Client: My target is a putative transcriptional regulator from the Terrabacteria group: MSKHVENTGAGSITAPTCAMGYAFKAIEGKWKLPVMYVLSERGAARYNEIKRELGITNMMLTNTLRDLEEYGLVNRTQYNEVPPRVEYSLTPNGYAIIPALKEFEKWGQLLLDTKK

My starting design is a nanobody: QWQLVESGGGLVQAGGSLRLSCTASGRLYSYMPKGWYRQTAGNEREWVAYILGSGRSYYADSVKGRFTISRDNAKNTVYLQMNSLKPEDTAVYYCAAIYNPYAARRGEGGVDSWGQGTPVTVSS

This is the structural model for those sequences.
């Protein structure tokens, strides 16, 4: 990660140790961003709430949440209730990507507008 | 150094209005849920309201209909408009950055950071 602090140009975007490459790896795949979106809109959510909203399979959601936790983008919190309550929420780092996603949305809208 | 800075507190007569502001430093917190809490001497902090990045807002029963929380993401600022103030609203008001709203309103964690507080006094 931090070893690639200067932009030399060569191989920087594909290298997993450069900042851009690491960012791509952290959010890659079909479900990471949609899961983060659901959590940002709800503040927190239970597993089945995320699953129902996205129509995602158990295997994909479980893997996606684990990956997001490993990148420090999602928290899993268990409350001692009967039955136990488990909730997922974004971390501060997870919330930090939202401005960048808004810029991606603008670009995506441009592409859609030119698709005829 | 505080990452959240409150302003707008002061002395007001019962029935009056105040608007509190909370400005967050840096864009890392611009879409994080924000909330207001209040505390009187000798008591725990009490949740008042919170607002999601989307603008959806939630209120404690004691302030519904009188207080309105809003946000301006471009200014990284959250507001609490307090109308029809009562002496019971007298407290130090704290802004909070919240990553788990369910936990935060129950006093069970979920708050990333707090402001320094702004005192509000409502005289009868």
């Amino acid at each position: 990660m931090s070893k690639h602090v200067e932009n030399t140009g060569a191989g920087s975007i594909t290298a997993p140790t450069c900042a851009m490459g690491y960012a791509f790896k952290a959010i890659e795949g079909k479900w990471k961003l949609p899961v983060m979106y659901v959590l940002s809109e709800r503040g927190a959510a239970r597993y089945n709430e995320i699953k129902r909203e996205l129509g995602i399979t158990n295997m994909m959601l479980t893997n996606t949440l684990r990956d997001l936790e490993e990148y420090g983008l999602v928290n899993r919190t268990q409350y001692n209730e009967v039955p136990p309550r488990v909730e997922y929420s974004l971390t501060p780092n997870g919330y930090a990507i939202i401005p960048a996603l808004k810029e991606f949305e603008k670009w995506g809208q441009l592409l859609l507008d030119t698709k005829k | 150094q505080w990452q959240l800075v409150e302003s707008g507190g002061g002395l007001v007569q019962a029935g009056g209005s105040l608007r509190l502001s909370c400005t967050a430093s840096g864009r890392l917190y611009s879409y994080m849920p924000k909330g207001w809490y209040r505390q009187t001497a000798g008591n725990e902090r009490e949740w008042v309201a919170y607002i999601l990045g989307s603008g959806r807002s939630y209120y404690a029963d004691s302030v519904k209909g009188r207080f309105t929380i809003s946000r301006d993401n471009a200014k990284n600022t959250v507001y609490l408009q307090m109308n029809s103030l009562k002496p019971e609203d007298t407290a130090v008001y704290y802004c909070a950055a919240i990553y788990n709203p369910y936990a935060a309103r129950r006093g069970e964690g979920g708050v990333d950071s707090w402001g320094q507080g702004t005192p509000v006094t409502v005289s009868s």

How does it sit on the target?

Consultant: Both the structures and the effects on binding are computed, not measured. Numbering is sequential along each chain, not by an antibody scheme.

CDR1 lies along a target helix. Binder R27 touches target P99, binder L28 meets A96, and binder Y31 rests against I98, P99 and K102. Binder M32 covers target P92 and Y95, and binder P33 also meets Y95. In CDR2, L52 touches target R42.

CDR3 reaches across the target's strands and nearby residues. Its Y99 makes a backbone hydrogen bond to target S89, and its N100 hydrogen-bonds to target Y79. Binder P101, Y102, A103 and D112 contact target G43, E87, Y79 and P92, respectively. This design is our first reference, meaning the best so far, on which each trial builds.

Client: The first trial changes Y to M at position 31 and A to Y at position 103. What is predicted for binding?

Consultant: Decline. In the reference, binder Y31 lies against target I98, P99 and K102, and binder A103 against target Y79. The variant cannot be placed reliably, so its contacts are unknown. Losing a ring on the helix or adding bulk beside Y79 could be responsible. Neither mutation is kept.

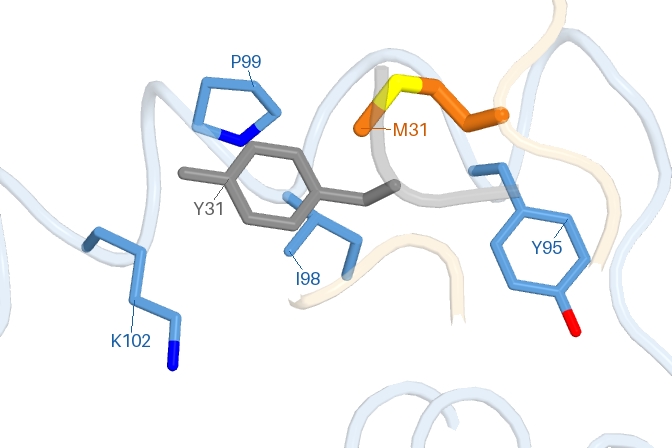
Y to M at position 31 near target I98, P99 and K102, with the old side chain gray, the new one orange and target residues blue. The close-ups each come from a single predicted structure, whose polar contacts are dashed; the text counts only contacts that most of the models share.

Client: Does the variant with P to I at position 33 and P to A at position 101 lose affinity?

Consultant: Yes, a loss is predicted. The binder's prolines touch target Y95 and G43, respectively, and their replacements have no dependable modelled position. Proline restricts the backbone, so a loop may lose its shape, but the two effects cannot be separated. The reference stands.

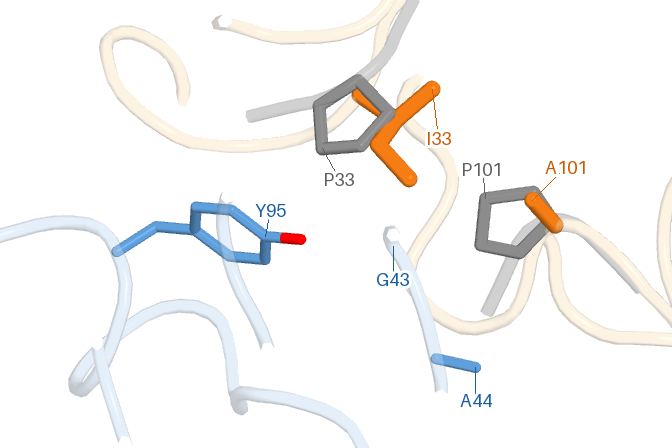
P to I at position 33 and P to A at position 101, laid onto the reference pose beside target G43, A44 and Y95.

Client: Does V to I at position 111 reduce affinity?

Consultant: No, predicted affinity seems steady. Neither side chain at this CDR3 position keeps a contact with the target, so the extra carbon probably has nothing to engage. Valine stays.

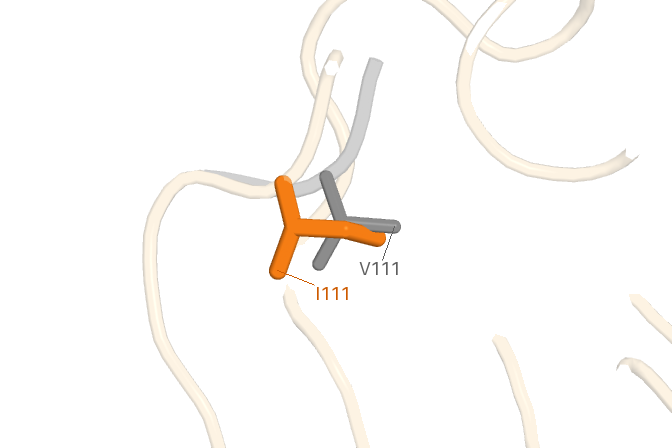
V to I at position 111, with no target residue near enough to draw.

Client: Does Y to T at position 99 weaken the binder's hold?

Consultant: No, the modelled hold becomes firmer. Tyrosine's backbone hydrogen bond to target S89 gives way to threonine packing against target T91 and P92, and binder Y29 now reaches P92 too. A short, branched side chain may let the loop settle more snugly here. This variant becomes the reference.

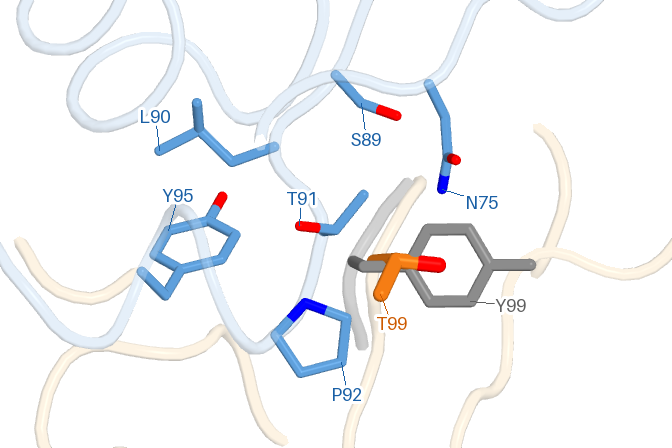
Y to T at position 99, with target S89, T91 and P92.

Client: Does P to Y at position 33 enhance affinity over the new reference?

Consultant: No, computed affinity is greatly diminished. Binder P33 sits against target Y95, whereas the tyrosine variant finds no trustworthy placement. The large ring may not fit, or CDR1 may need proline's rigidity. Proline is retained.

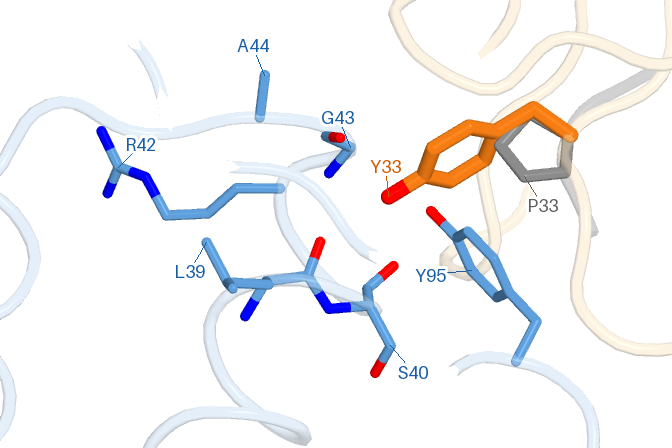
P to Y at position 33, laid onto the reference pose near target R42, G43 and Y95.

Client: If we introduce L to I at position 52, should we expect improvement?

Consultant: No, expect no meaningful change. In the current reference, leucine only grazes target E41, R42 and G43. Isoleucine settles against R42, and binder S54 gains a backbone-to-backbone hydrogen bond with target E41. However, binder Y29 and D112 lose contact with target P92, so gains and losses may cancel. Leucine stays.

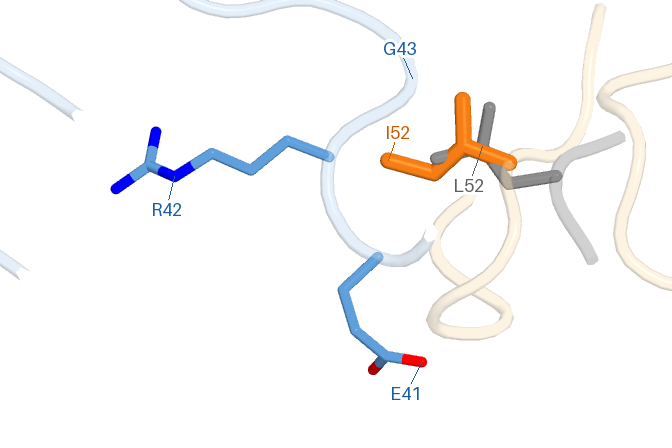
L to I at position 52, beside target E41, R42 and G43.

Client: What is the predicted effect of Y to F at position 29?

Consultant: None. Binder Y29 touches target P92, while phenylalanine, which lacks the hydroxyl, makes no lasting contact. That suggests this contact contributes little. The reference is unchanged.

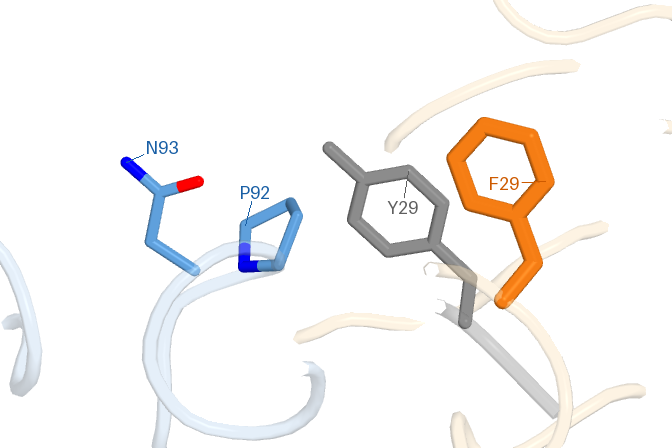
Y to F at position 29, near target P92 and N93.

Client: Does the variant with Y to L at position 29 lose affinity?

Consultant: No, affinity is predicted to be preserved. Leucine merely brushes target P92, where tyrosine rests against it. Elsewhere, binder Y102 gains a hydrogen bond to the backbone of target A44, while binder N100 and A103 lose their contacts with target Y79. Position 29 seems not to need a ring, but the mutation is not carried forward.

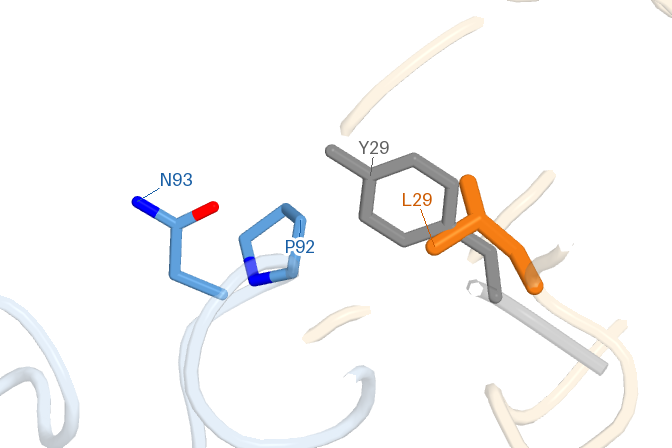
Y to L at position 29, near target P92 and N93.

Client: Do Y to N at position 102 and E to L at position 108 together reduce affinity?

Consultant: No, predicted affinity seems to increase. Binder Y102 lies against target A44 and E87; asparagine keeps the E87 contact and adds a hydrogen bond to it. Binder E108 hardly reaches target Y79, whereas leucine packs against it. Binder N100 also gains contact with target S89, while binder Y29 leaves target P92.

An amide can donate a hydrogen bond to a carboxylate, and leucine suits an aromatic surface, so either mutation or both could help. Both enter the reference.

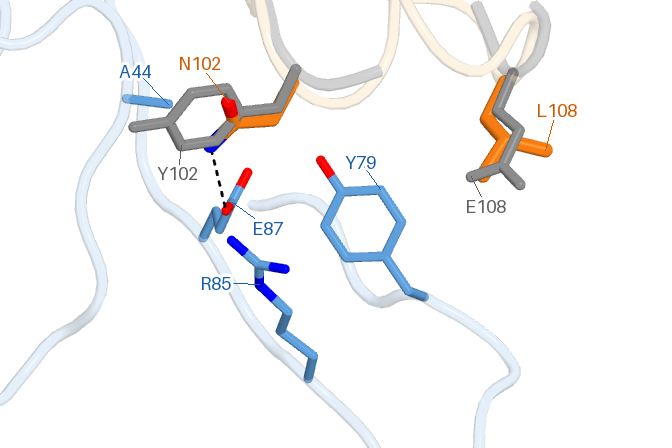
Y to N at position 102 and E to L at position 108, with target A44, Y79 and E87.

Client: Do Y to K at position 31 and L to M at position 108 loosen the hold on the target?

Consultant: Yes, the modelled hold is reduced. Binder Y31 spans target I98, P99 and K102, but lysine only skims target Y95. Methionine at 108 meets target Y79 as leucine does. The lost helix packing is the likelier cause, though this pair cannot prove it. Both mutations are dropped.

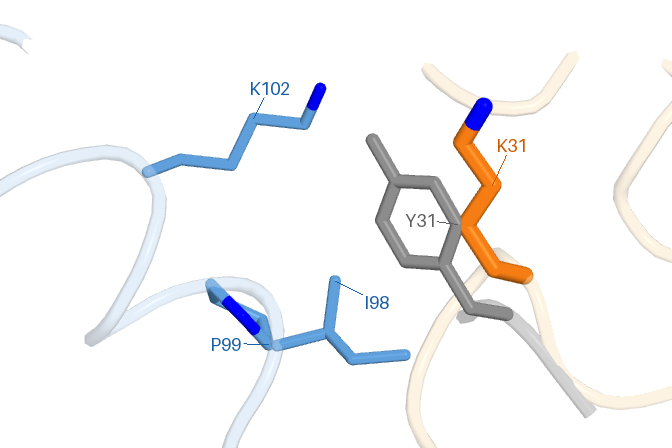
Y to K at position 31, with target I98, P99 and K102.

Client: Does T to Y at position 99 give enhanced affinity over the reference?

Consultant: No, predicted affinity is diminished. Restoring tyrosine recovers the backbone hydrogen bond to target S89 and keeps contact with P92, but gives up T91. Threonine thus comes out ahead in two backgrounds, perhaps because it fits the T91 and P92 surface more closely. It stays.

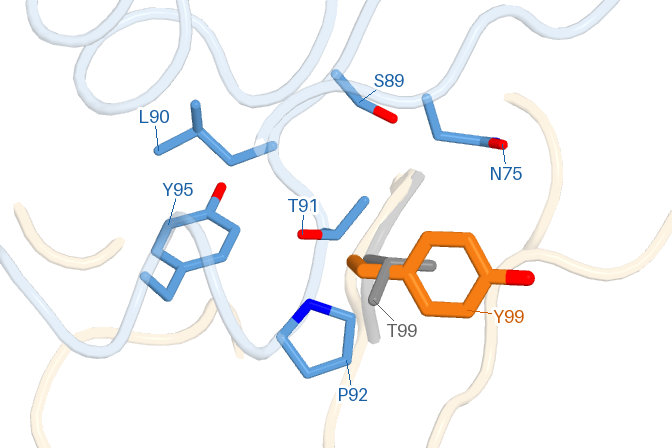
T to Y at position 99, with target S89, T91 and P92.

Client: If we introduce M to W at position 32, should the binder improve?

Consultant: No, expect a large decline. Methionine touches target P92 and Y95, while tryptophan keeps only P92. Binder T99 also loses target T91 and P92, and binder N100 loses target S89. A rigid, bulky ring in place of a flexible chain in CDR1 seems to dislodge part of CDR3 as well. Methionine remains.

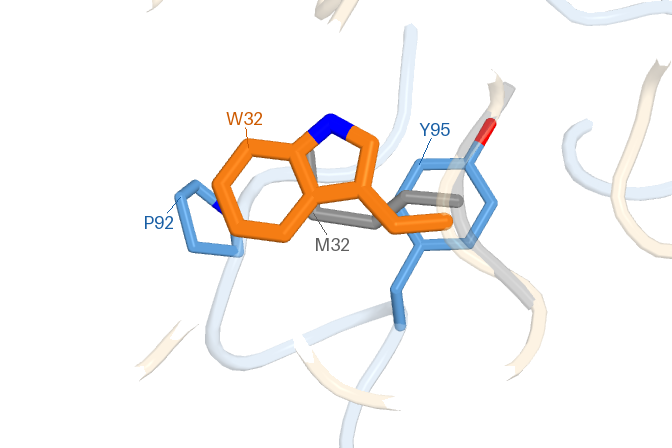
M to W at position 32, beside target P92 and Y95.

Client: What verdict describes the predicted consequence of P to V at position 101?

Consultant: Improvement. Valine keeps proline's contact with target G43 and adds a backbone-to-backbone hydrogen bond with it. Unlike proline, valine has a backbone NH to donate and allows a wider range of backbone angles, either of which could explain the new bond. This variant becomes the reference.

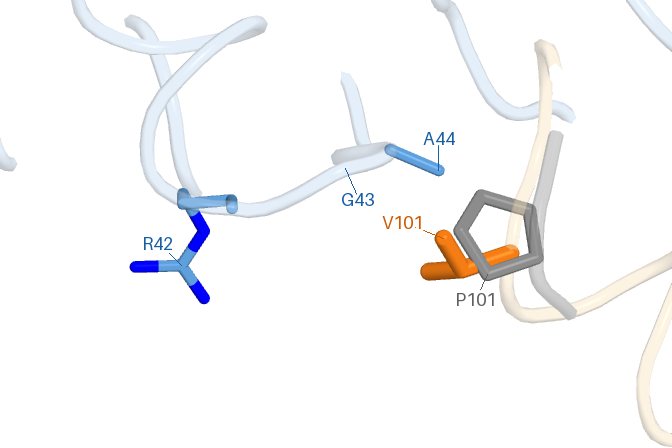
P to V at position 101, with target R42, G43 and A44.

Client: Does the variant with T to Y at position 99 and N to A at position 102 lose affinity?

Consultant: Yes, a large loss is predicted. Tyrosine retains target T91 and P92 here and adds Y95, but alanine loses the hydrogen bond to target E87 and scarcely reaches the surface. Binder N100 trades its hydrogen bond with target E87 for one with T77, binder V101 loses its bond to target G43, and binder A103 stops packing against target Y79.

Since tyrosine touches T91 this time, that contact alone is evidently no guarantee; the seating of the whole loop probably matters. Tyrosine is already unfavorable alone, so alanine's share is uncertain. Neither is kept.

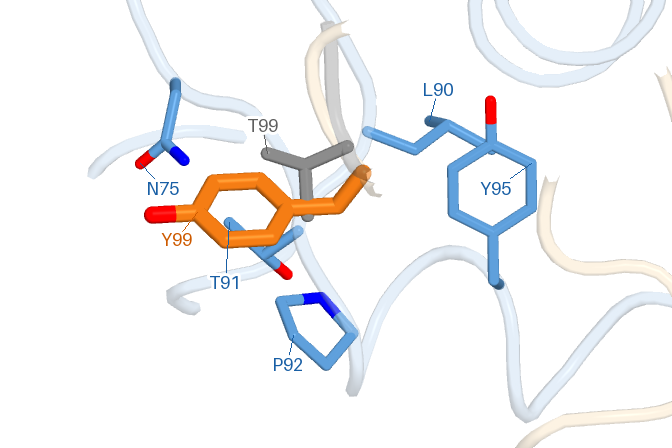
T to Y at position 99, with target T91, P92 and Y95.

Client: Does Y to N at position 58 reduce affinity?

Consultant: No, computed affinity seems steady. Neither residue at this CDR2 position consistently touches the target. Binder R56 gains a hydrogen bond to the backbone of target E41, and binder N100 meets target A44, but these additions bring no evident benefit. The reference stands.

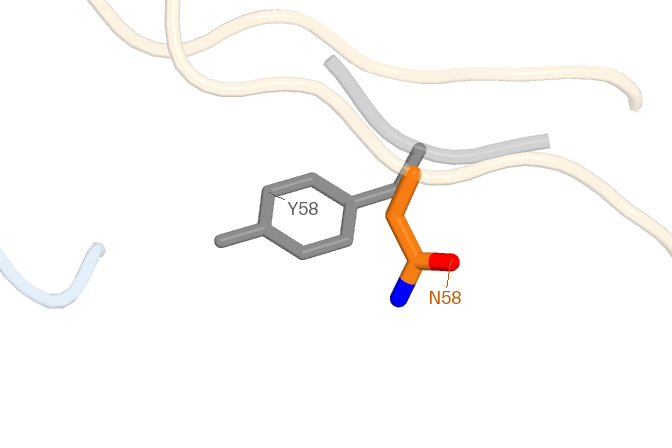
Y to N at position 58, with no target residue near enough to draw.

Client: Does D to Y at position 112 weaken the binder's hold?

Consultant: No, the predicted hold is essentially unaffected. Both side chains lie against target P92, suggesting that this contact does not depend on charge. Binder N100 loses its hydrogen bond to target E87 at no apparent cost. Aspartate stays.

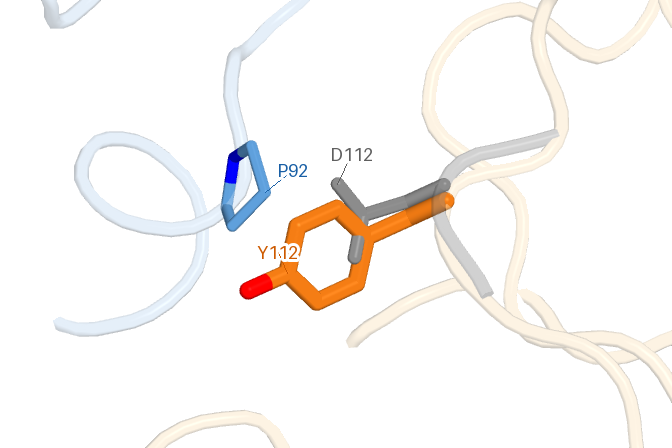
D to Y at position 112, beside target P92.

Client: Do Y to V at position 31 and N to K at position 102 enhance affinity over the reference?

Consultant: No, modelled affinity is diminished. Valine touches target Y95 and P99 but loses tyrosine's reach to target I98 and K102. The binder's new lysine lies against target A44 and E87 without asparagine's hydrogen bond. It forms a salt bridge with target E49, yet also approaches the positively charged target R46. Binder A103 loses its backbone hydrogen bond to target Y79.

Reduced helix packing, lost hydrogen bonds or repulsion could each outweigh the salt bridge. Neither mutation is kept.

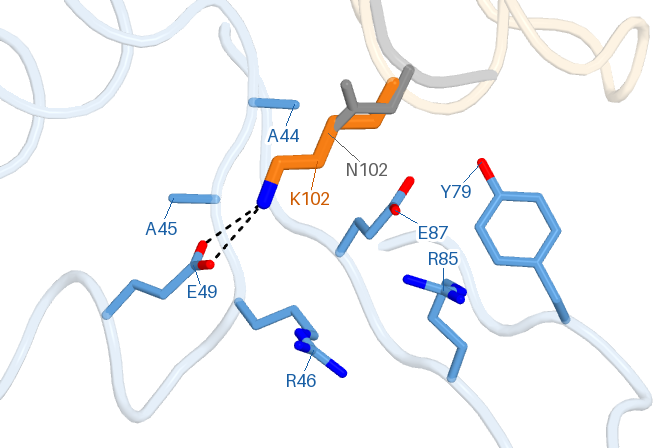
N to K at position 102, with target A44, R46, E49 and E87.

Client: Which design is best overall?

Consultant: The one with Y to T at position 99, P to V at position 101, Y to N at position 102 and E to L at position 108, all in CDR3. It is predicted to bind far better than the start, with a confidently modelled interface: QWQLVESGGGLVQAGGSLRLSCTASGRLYSYMPKGWYRQTAGNEREWVAYILGSGRSYYADSVKGRFTISRDNAKNTVYLQMNSLKPEDTAVYYCAAITNVNAARRGLGGVDSWGQGTPVTVSS

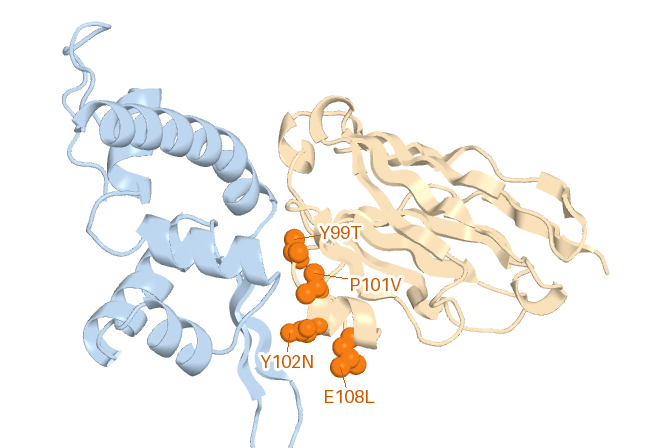
The whole final complex, with the target pale blue, the binder pale orange and side chains that differ from the start as orange spheres.

Client: What does this target want from a binder?

Consultant: The predictions favor two patches. Against the target helix, they favor CDR1 with an aromatic Y31, a flexible, nonpolar M32 and a compact P33, although position 31 is only varied alongside other mutations.

In CDR3, they favor a small threonine at 99 against target T91 and P92, and valine at 101, whose backbone bonds to target G43. They also favor, as a pair, a neutral hydrogen-bond donor at 102 for target E87 and a hydrophobic residue at 108 for target Y79. Around these, binder N100 bonds to target E87 and binder A103 to target Y79, while binder R106 forms a salt bridge with target E81, despite lying near target R85.

The predictions argue against large rings at binder positions 32, 33 and 99, and against the combinations that remove Y31 or N102. The mutations tried at 29, 52, 58, 111 and 112 make little predicted difference, even when they add contacts.